Fitting a minibinder to a gamma-glutamylcyclotransferase family protein

How can a small protein cover exposed aromatic and aliphatic side chains while also satisfying the charged groups beside them? Nonpolar surfaces favor close burial, whereas charges need water or a polar partner. That is the problem posed by this site on a gamma-glutamylcyclotransferase family protein from Calditerrivibrio nitroreducens. All the structures and binding effects described here come from computational prediction, not from laboratory measurement.

Target sequence: MKGALDTVEETKEKIFVYGTLKKGKQFNYLLSKAKFIGDAETVERYSLYFDGIPYLVKSDEVSYVKGEVYDIDSEMLKMIDAFEDHPNYYVREKIKVKLTGGDILSVWAYFFPEKRGKLIETGEY

Starting binder, 64 residues: RERRYPSPQGEAREVIHEIARREMEENGGEPSPELRDFVLEMVTAVADDPSAFEAYYERLLEFA

In silico complex, binder last:
């Protein structure tokens, strides 16, 4: 029994990214230490808008939104929250996404409170 | 219903993305190493201590 390690446990969170944090986009490097889990699509319909950057909105159920899931620790979650200015700009909520292989996961996703910009009809940025 | 965004941090986020877009057009698909290092430093510091944001915002304006 390790007596010195009673509260230090690895905290794992999953995030779903659909915008500038995706592979091939300008801020993916912020996830360089995260474990890529896979490509995914939201189980519920939402709407994805674009005004210089994408905005995920709950209220219009337009499309299944396509993105990527990463495993991150609690420190990286705080860093991504700072990048997304949660909870002032984006508000993260748990949603279900379906991986390409069919697994359904509960993951954090960052939502914008209002429509902004033009609809991305496909749900893919 | 009062929309109070962008906050100062939300505004910084929008400025960062605008600078990144400009630099990607100039540099063939990636933001400058300087912007990337700055953003990583900022979000790491703010994650640890939110009061750090204001100093970083002042520095961000030098990119714009």
């Amino acid at each position: 029994m390790k007596g010195a390690l009673d509260t230090v446990e690895e905290t794992k969170e999953k995030i779903f990214v659909y915008g500038t944090l995706k592979k091939g986009k300008q801020f993916n490097y912020l996830l360089s230490k995260a474990k890529f889990i896979g490509d995914a699509e939201t189980v519920e319909r939402y709407s994805l808008y674009f005004d210089g950057i994408p905005y995920l909105v709950k209220s219009d159920e337009v499309s299944y939104v396509k993105g990527e899931v990463y495993d991150i620790d609690s420190e990286m979650l705080k860093m991504i929250d700072a990048f997304e200015d949660h909870p002032n700009y984006y508000v993260r909520e748990k949603i279900k996404v379906k991986l390409t292989g069919g697994d359904i996961l509960s993951v954090w996703a960052y939502f914008f409170p209002e429509k902004r910009g033009k609809l991305i009809e496909t749900g893919e940025y | 219903r009062e929309r109070r965004y962008p906050s100062p941090q939300g505004e910084a986020r929008e400025v960062i993305h605008e600078i990144a877009r400009r630099e990607m057009e100039e540099n063939g698909g990636e933001p400058s190493p300087e912007l990337r290092d700055f953003v990583l430093e900022m979000v790491t510091a703010v994650a640890d201590d939110p009061s750090a944001f204001e100093a970083y915002y002042e520095r961000l304006l030098e990119f714009a």

The binder meets the target mainly through two helices. The first runs past target residues D85, E84, Y89 and F27, while the second lies against target residues Y29, L30, K78, M79, A82 and F83. Each step below makes several mutations in the parent, meaning the best design so far. Mutated positions always belong to the binder.

1. Do L to D at position 40 and A to Y at position 47 make the binder–target association less stable? Result: Yes, it is predicted to be far less stable, and the parent stays. On the second helix, leucine 40 rests against target L30, whereas aspartate only grazes L30 and Y29. Tyrosine 47 keeps the contact with target K78, but hydrogen bonds to target D85 and Y29 disappear elsewhere. A charge beside a nonpolar patch is a plausible cause, although the bulky tyrosine may contribute.

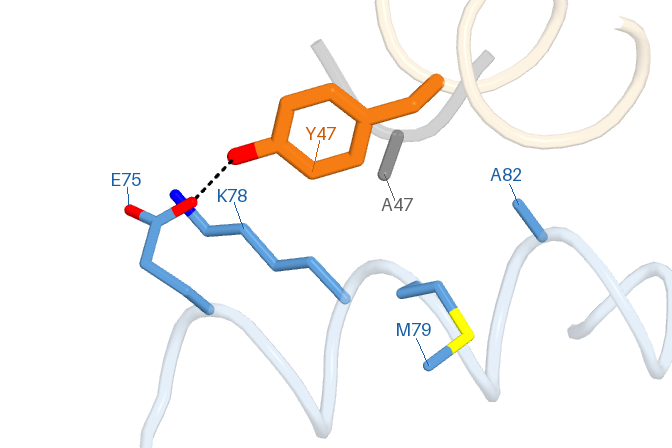
A to Y at position 47, with the old side chain gray, the new one orange, and target E75, K78, M79 and A82 blue. Throughout, dashed lines are the polar contacts of just the one model drawn; the text follows the consensus of the predictions, so the two can differ.

2. Do L to F at position 35 and V to A at position 43 make this a weaker binder? Result: Not weaker; the prediction is stronger, in fact, and both mutations enter the parent. Phenylalanine 35 brushes target F27 as well as Y29. Alanine 43 lets go of target A82 but still meets M79 and F83, and binder L40 now reaches M79 too. The smaller side chain may let the helix settle better, even though binder H17 and V46 lose contacts. Neither mutation can be credited alone.

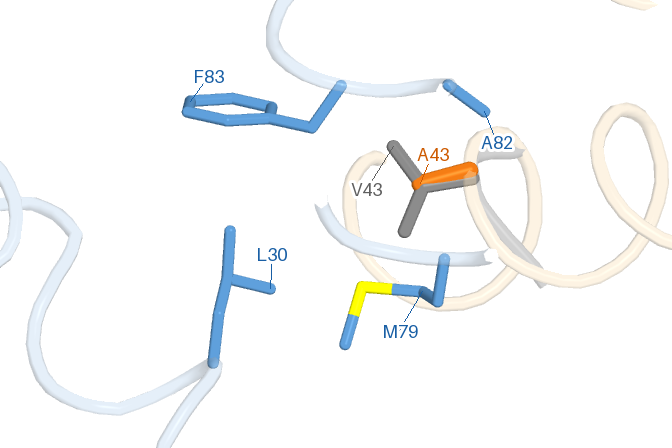
V to A at position 43, with target L30, M79, A82 and F83.

3. Do R to K at position 13, H to Y at position 17 and A to G at position 20 weaken or strengthen the grip on the target? Result: They weaken the predicted grip and are dropped. Lysine preserves the salt bridge to target E84, and tyrosine adds a hydrogen bond to the same residue. Glycine, however, retains little of alanine's contact with target F27. That loss, or glycine's tendency to loosen a helix, may outweigh the added bond.

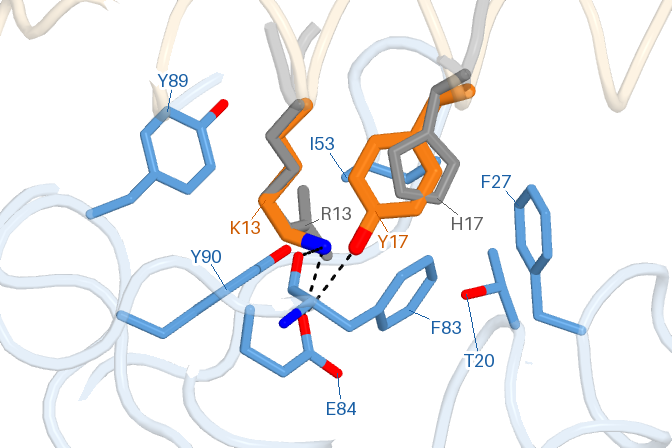
R to K at position 13 and H to Y at position 17, with target F27, F83, E84 and Y89 among the neighbors.

4. Is the association less stable with Y to W at position 5, M to H at position 24 and V to I at position 39? Result: Yes, computed stability falls, so the parent is unchanged. Loop position 5 has no lasting target contact either way, and isoleucine 39 meets target F27 and F83 as valine does. Histidine 24 loses methionine's contact with target Q26, and binder S7 loses its hydrogen bond to target D85. Either loss could matter.

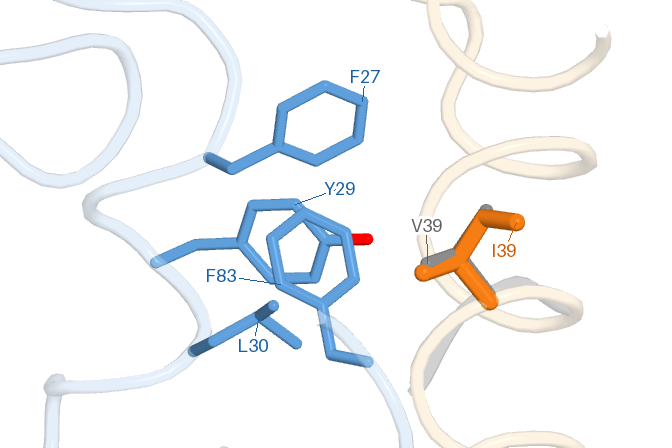
V to I at position 39, with target F27, Y29, L30 and F83.

5. Would Y to F at position 5, F to S at position 35 and R to W at position 36 give a weaker binder? Result: Yes, a much weaker one by prediction, and none is kept. In the parent, R36 lies against target Y29 and forms a backbone hydrogen bond with it, with binder F35 close by. The mutant cannot be placed reliably on the target, so there are no new contacts to explain the decline.

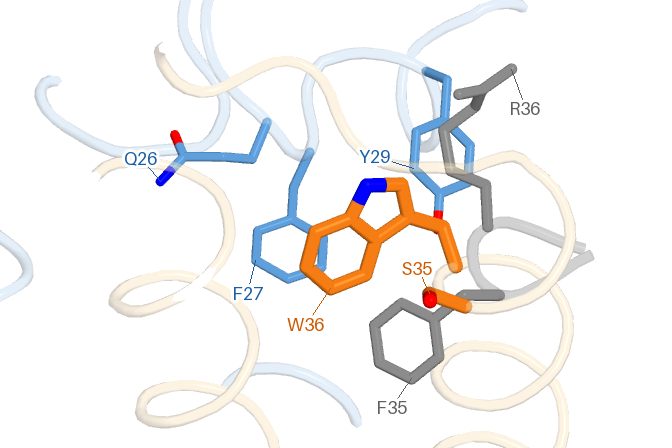
R to W at position 36 and F to S at position 35, with target Q26, F27 and Y29.

6. Do Y to Q at position 5 and M to N at position 24 loosen or tighten the grip? Result: They loosen the modelled grip, and the parent stands. Position 5 again has no settled partner on the target. At the end of the first helix, asparagine 24 gives up the contact with target Q26, as histidine does in step 4. This suggests that methionine's reach is useful, though both steps also replace binder Y5.

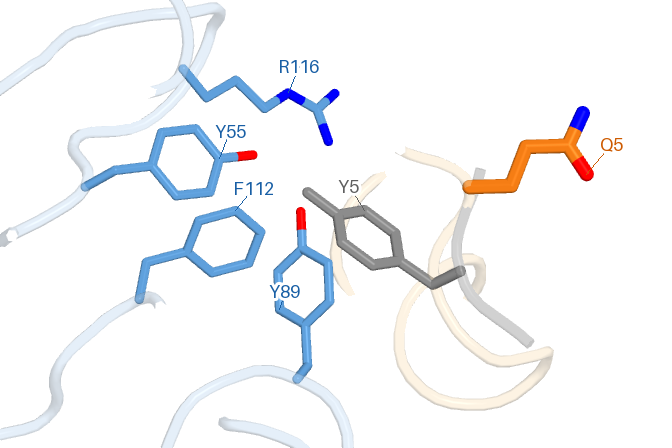
Y to Q at position 5, with target Y55, Y89, F112 and R116.

7. Do E to Q at position 2, Y to F at position 5 and A to E at position 20 destabilize the association? Result: Yes, it is predicted to be less stable, and the mutations are discarded. Neither loop position engages the target consistently. Glutamate 20 touches target Q26 in addition to F27, but it brings a carboxylate beside an aromatic ring. The cost of shielding that charge from water may exceed the value of the extra contact.

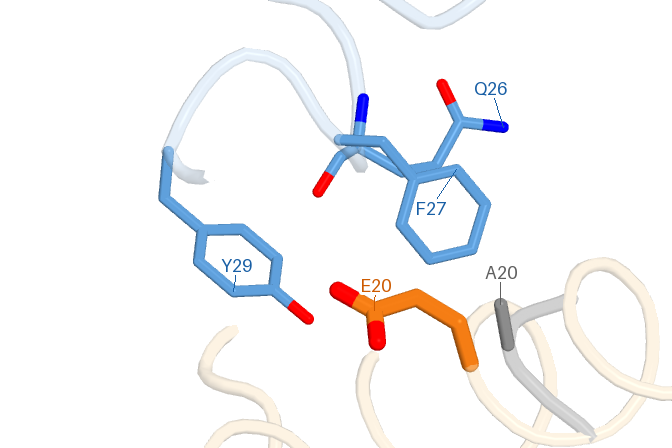
A to E at position 20, with target Q26, F27 and Y29.

8. Is the binder weaker with R to G at position 3, P to Y at position 31 and L to H at position 40? Result: Yes, predicted binding is far weaker, so the parent remains. Position 3 stays uninvolved, tyrosine 31 still meets target Q26, and histidine 40 still meets target L30 and M79. These unchanged partners do not explain the drop. One possibility is that a polar ring suits that greasy pair less well than leucine does.

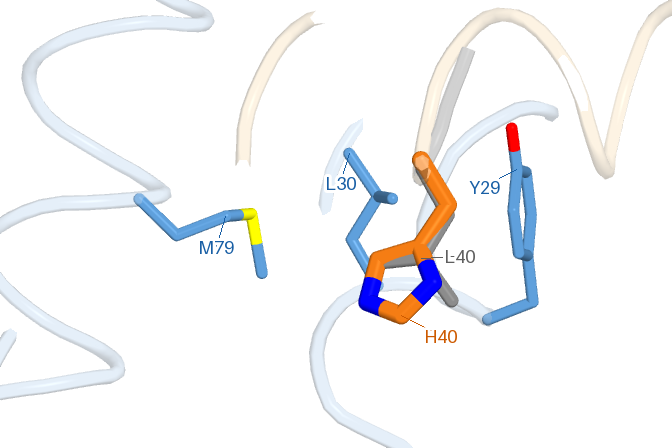
L to H at position 40, with target Y29, L30 and M79.

9. Do I to V at position 16, R to Q at position 36 and A to I at position 43 weaken or strengthen the grip? Result: They greatly weaken the computed grip and are not retained. Valine 16 and glutamine 36 preserve the contacts with target F27 and Y29, respectively. Isoleucine 43 extends to target L30, but binder V39 parts from target F83, and binder E14 loses its hydrogen bond and packing with target Y89. Extra bulk at 43 may shift the binder enough to disturb both helices.

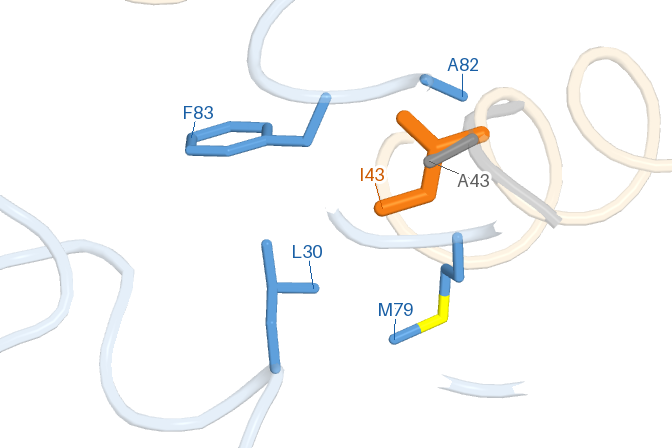
A to I at position 43, with target L30, M79, A82 and F83.

10. Do E to F at position 2 and F to Y at position 35 make the association less stable? Result: No, predicted stability is about the same, and the parent is kept. Phenylalanine 2 finds no regular partner on the target. Tyrosine 35 skims target Y29 and loses a faint contact with F27. This peripheral position appears to accept either aromatic ring.

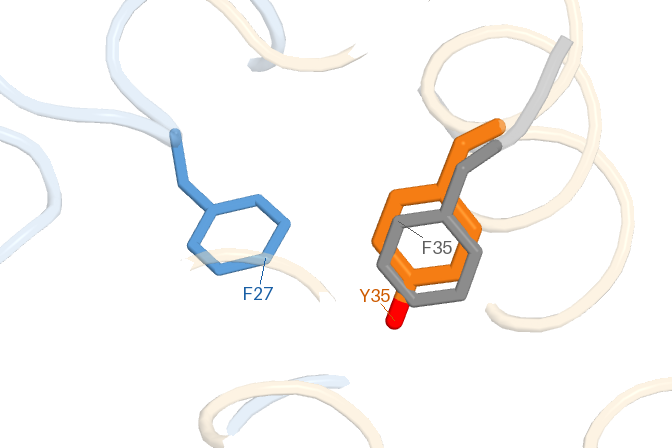
F to Y at position 35, with target F27.

11. Would R to H at position 21, M to L at position 24 and A to S at position 47 make a weaker binder? Result: Yes, it is expected to bind far more weakly, and the parent carries on. Histidine 21 loses only a glancing contact with target G52, while leucine 24 and serine 47 remain against target Q26 and K78, respectively. Such small contact changes do not account for so large a decline.

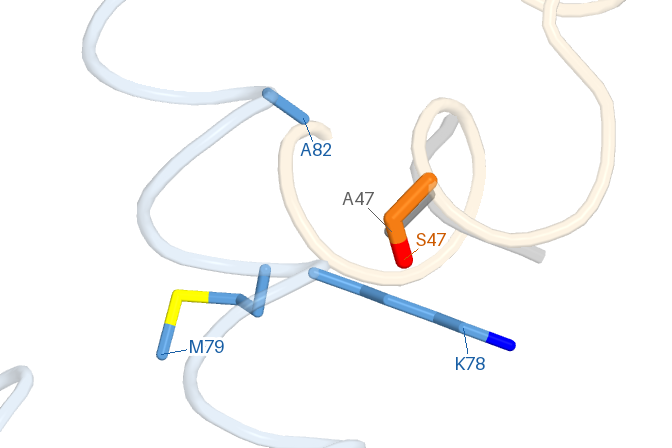
A to S at position 47, with target K78, M79 and A82.

12. Do R to H at position 13, P to L at position 31 and R to Q at position 36 loosen or tighten the grip? Result: They tighten the predicted grip, and all three join the parent. Histidine 13 trades the salt bridge with target E84 for a hydrogen bond and loses the bond to the F83 backbone, but stays against Y89 and Y90. In the loop between the helices, leucine 31 meets target F27 as well as Q26, plausibly covering more nonpolar surface. Glutamine 36 preserves the interactions with target Y29. It also appears in step 9, a reminder that a group's outcome is no verdict on each member.

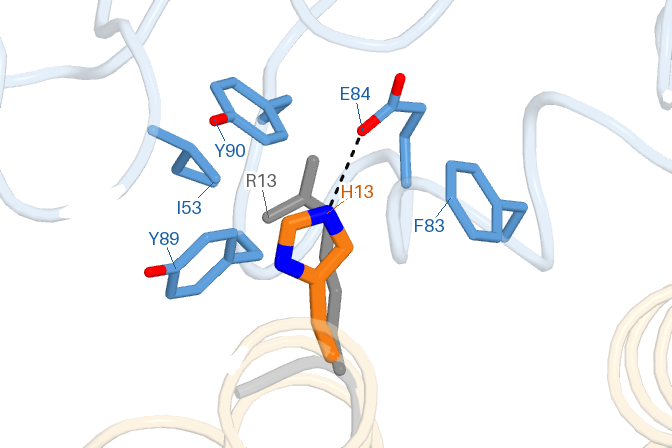
R to H at position 13, with target I53, F83, E84, Y89 and Y90.

13. Is the association less stable with L to I at position 40 and V to A at position 46? Result: Yes, modelled stability declines, and neither is adopted. Isoleucine 40 keeps target L30 but exchanges M79 for Y29. Valine 46, back against target A82 in this parent, becomes an alanine that scarcely reaches it. Binder S7 also loses its hydrogen bond to target D85. Both replacements are nonpolar, so shape and reach probably matter here too.

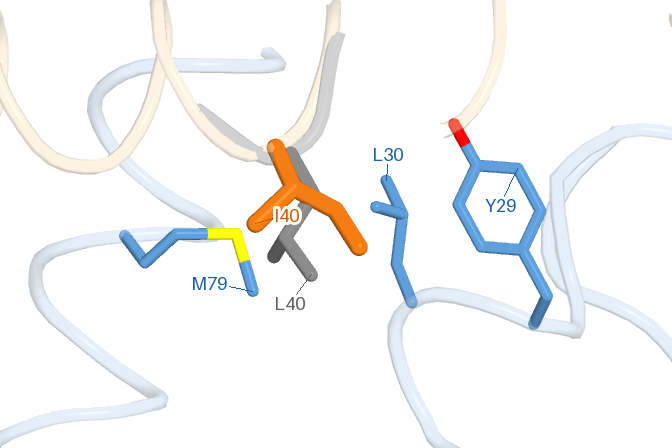
L to I at position 40, with target Y29, L30 and M79.

14. Do G to T at position 10 and H to M at position 17 make this a weaker binder? Result: Yes, much weaker in the prediction, so the parent stays. Threonine adds a hydrogen bond to target D85, but binder S7 and Q9 both lose hold of that residue. Methionine 17 keeps target I53 and gains F83 while leaving T20 and F27, and binder H13 loses its bond to target E84. New backbone hydrogen bonds elsewhere apparently fail to offset this rearrangement along the first helix.

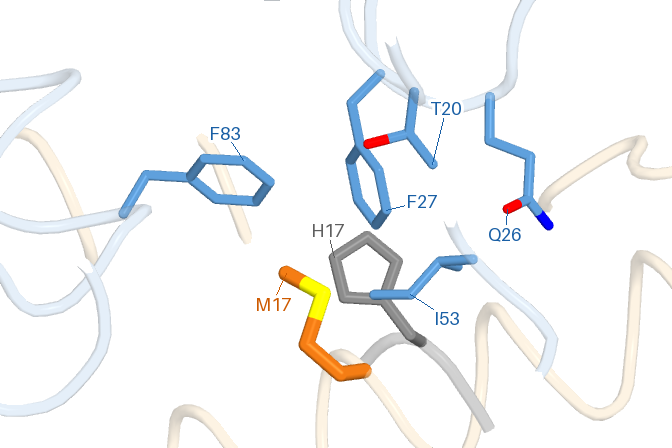
H to M at position 17, with target T20, Q26, F27, I53 and F83.

15. Do P to K at position 6, Q to L at position 9 and E to Q at position 30 weaken or strengthen the grip? Result: Neither; the computed grip is essentially unchanged, and the parent is retained. Loop positions 6 and 30 have no persistent target contact before or after. Leucine 9 lies against target D85 as glutamine does, which suggests that this contact does not need an amide.

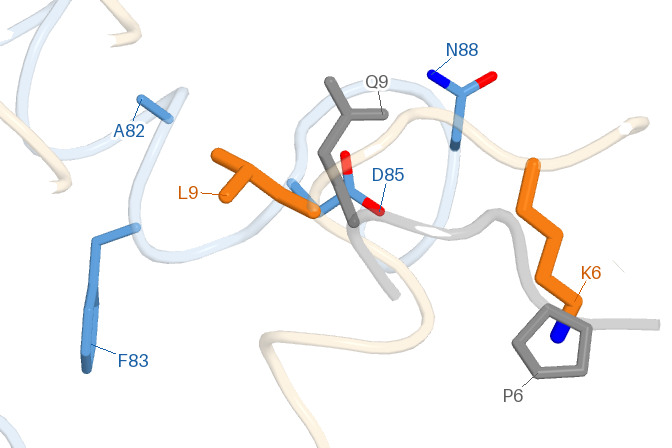
Q to L at position 9 and P to K at position 6, with target A82, F83, D85 and N88.

16. Do V to L at position 39 and A to D at position 43 destabilize the association? Result: Yes, predicted stability is lower, and both are set aside. Leucine 39 keeps target F27 but loses F83, so it no longer bridges the two rings. Aspartate 43 sits among target M79, A82 and F83, whose side chains offer its charge no partner. Either the lost bridge or the buried charge could be responsible.

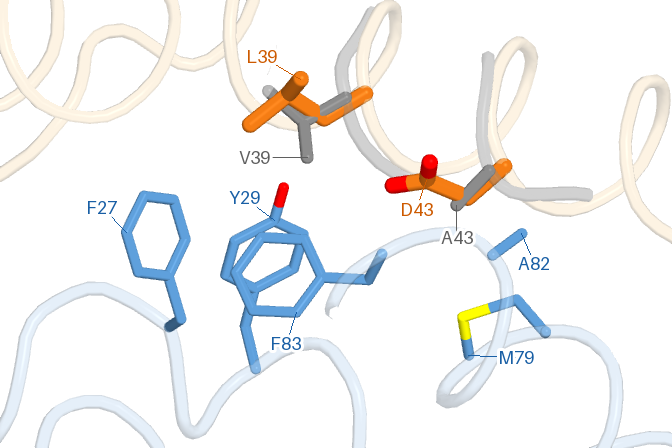
A to D at position 43 and V to L at position 39, with target F27, Y29, M79, A82 and F83.

17. Is the binder weaker with I to M at position 16, Q to Y at position 36 and A to I at position 43? Result: Yes, it is predicted to be weaker, and the parent stands. Methionine 16 moves from target F27 to F83, while tyrosine 36 maintains the contacts with target Y29. Isoleucine 43 again reaches target L30, and binder V39 again loses target F83. Binder H13 also switches its hydrogen bond from target E84 to the F83 backbone. The resemblance to step 9 supports crowding at 43 without proving it.

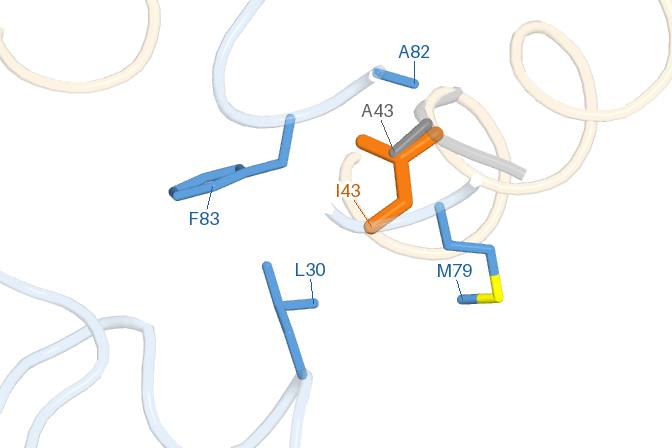
A to I at position 43, with target L30, M79, A82 and F83.

The best design overall is the one from step 12, predicted to bind far better than the start and to form a confidently modelled interface. It carries F35 and A43 from step 2, together with H13, L31 and Q36.

Final binder: RERRYPSPQGEAHEVIHEIARREMEENGGELSPEFQDFVLEMATAVADDPSAFEAYYERLLEFA

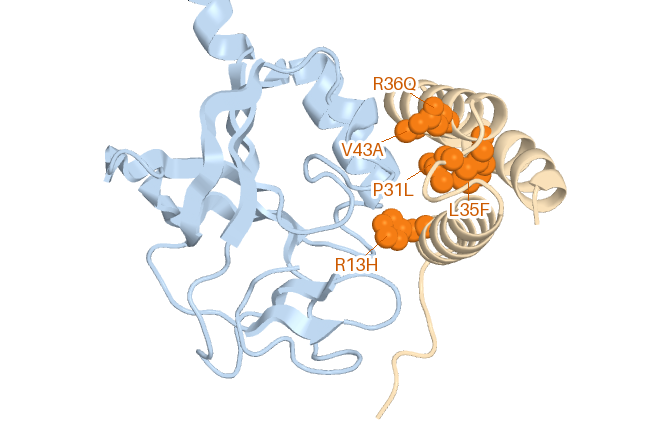
The whole final complex, with the target pale blue, the binder pale orange, and side chains that differ from the start as orange spheres.

What, then, does this target want? The predictions favor closely fitted nonpolar side chains on the second helix: leucine at 40 against target L30 and M79, a small alanine at 43 against M79 and F83, and valine at 39 between F27 and F83. Binder V46 and A47 extend that face to target A82 and K78. Binder I16, A20 and L31 surround target F27, while binder M24 reaches target Q26. Position 35 accepts phenylalanine or tyrosine, and glutamine at 36 is enough to lie against target Y29.

On the polar side, the predictions favor histidine at 13, bonded to target E84 beside Y89 and Y90, and histidine at 17 against target T20, F27 and I53. Binder E14 pairs with target R116 and Y89, while binder S7 and the backbone of G10 hold target D85.

Because the mutations come in groups, these preferences remain inferences. The designs that fare worse in prediction include those with charge at 20, 40 or 43, extra bulk at 10 or 43, a reshaped side chain at 39 or 40, or a replacement for methionine 24. Above all, the predictions argue against gaining a new contact at the expense of those already around it.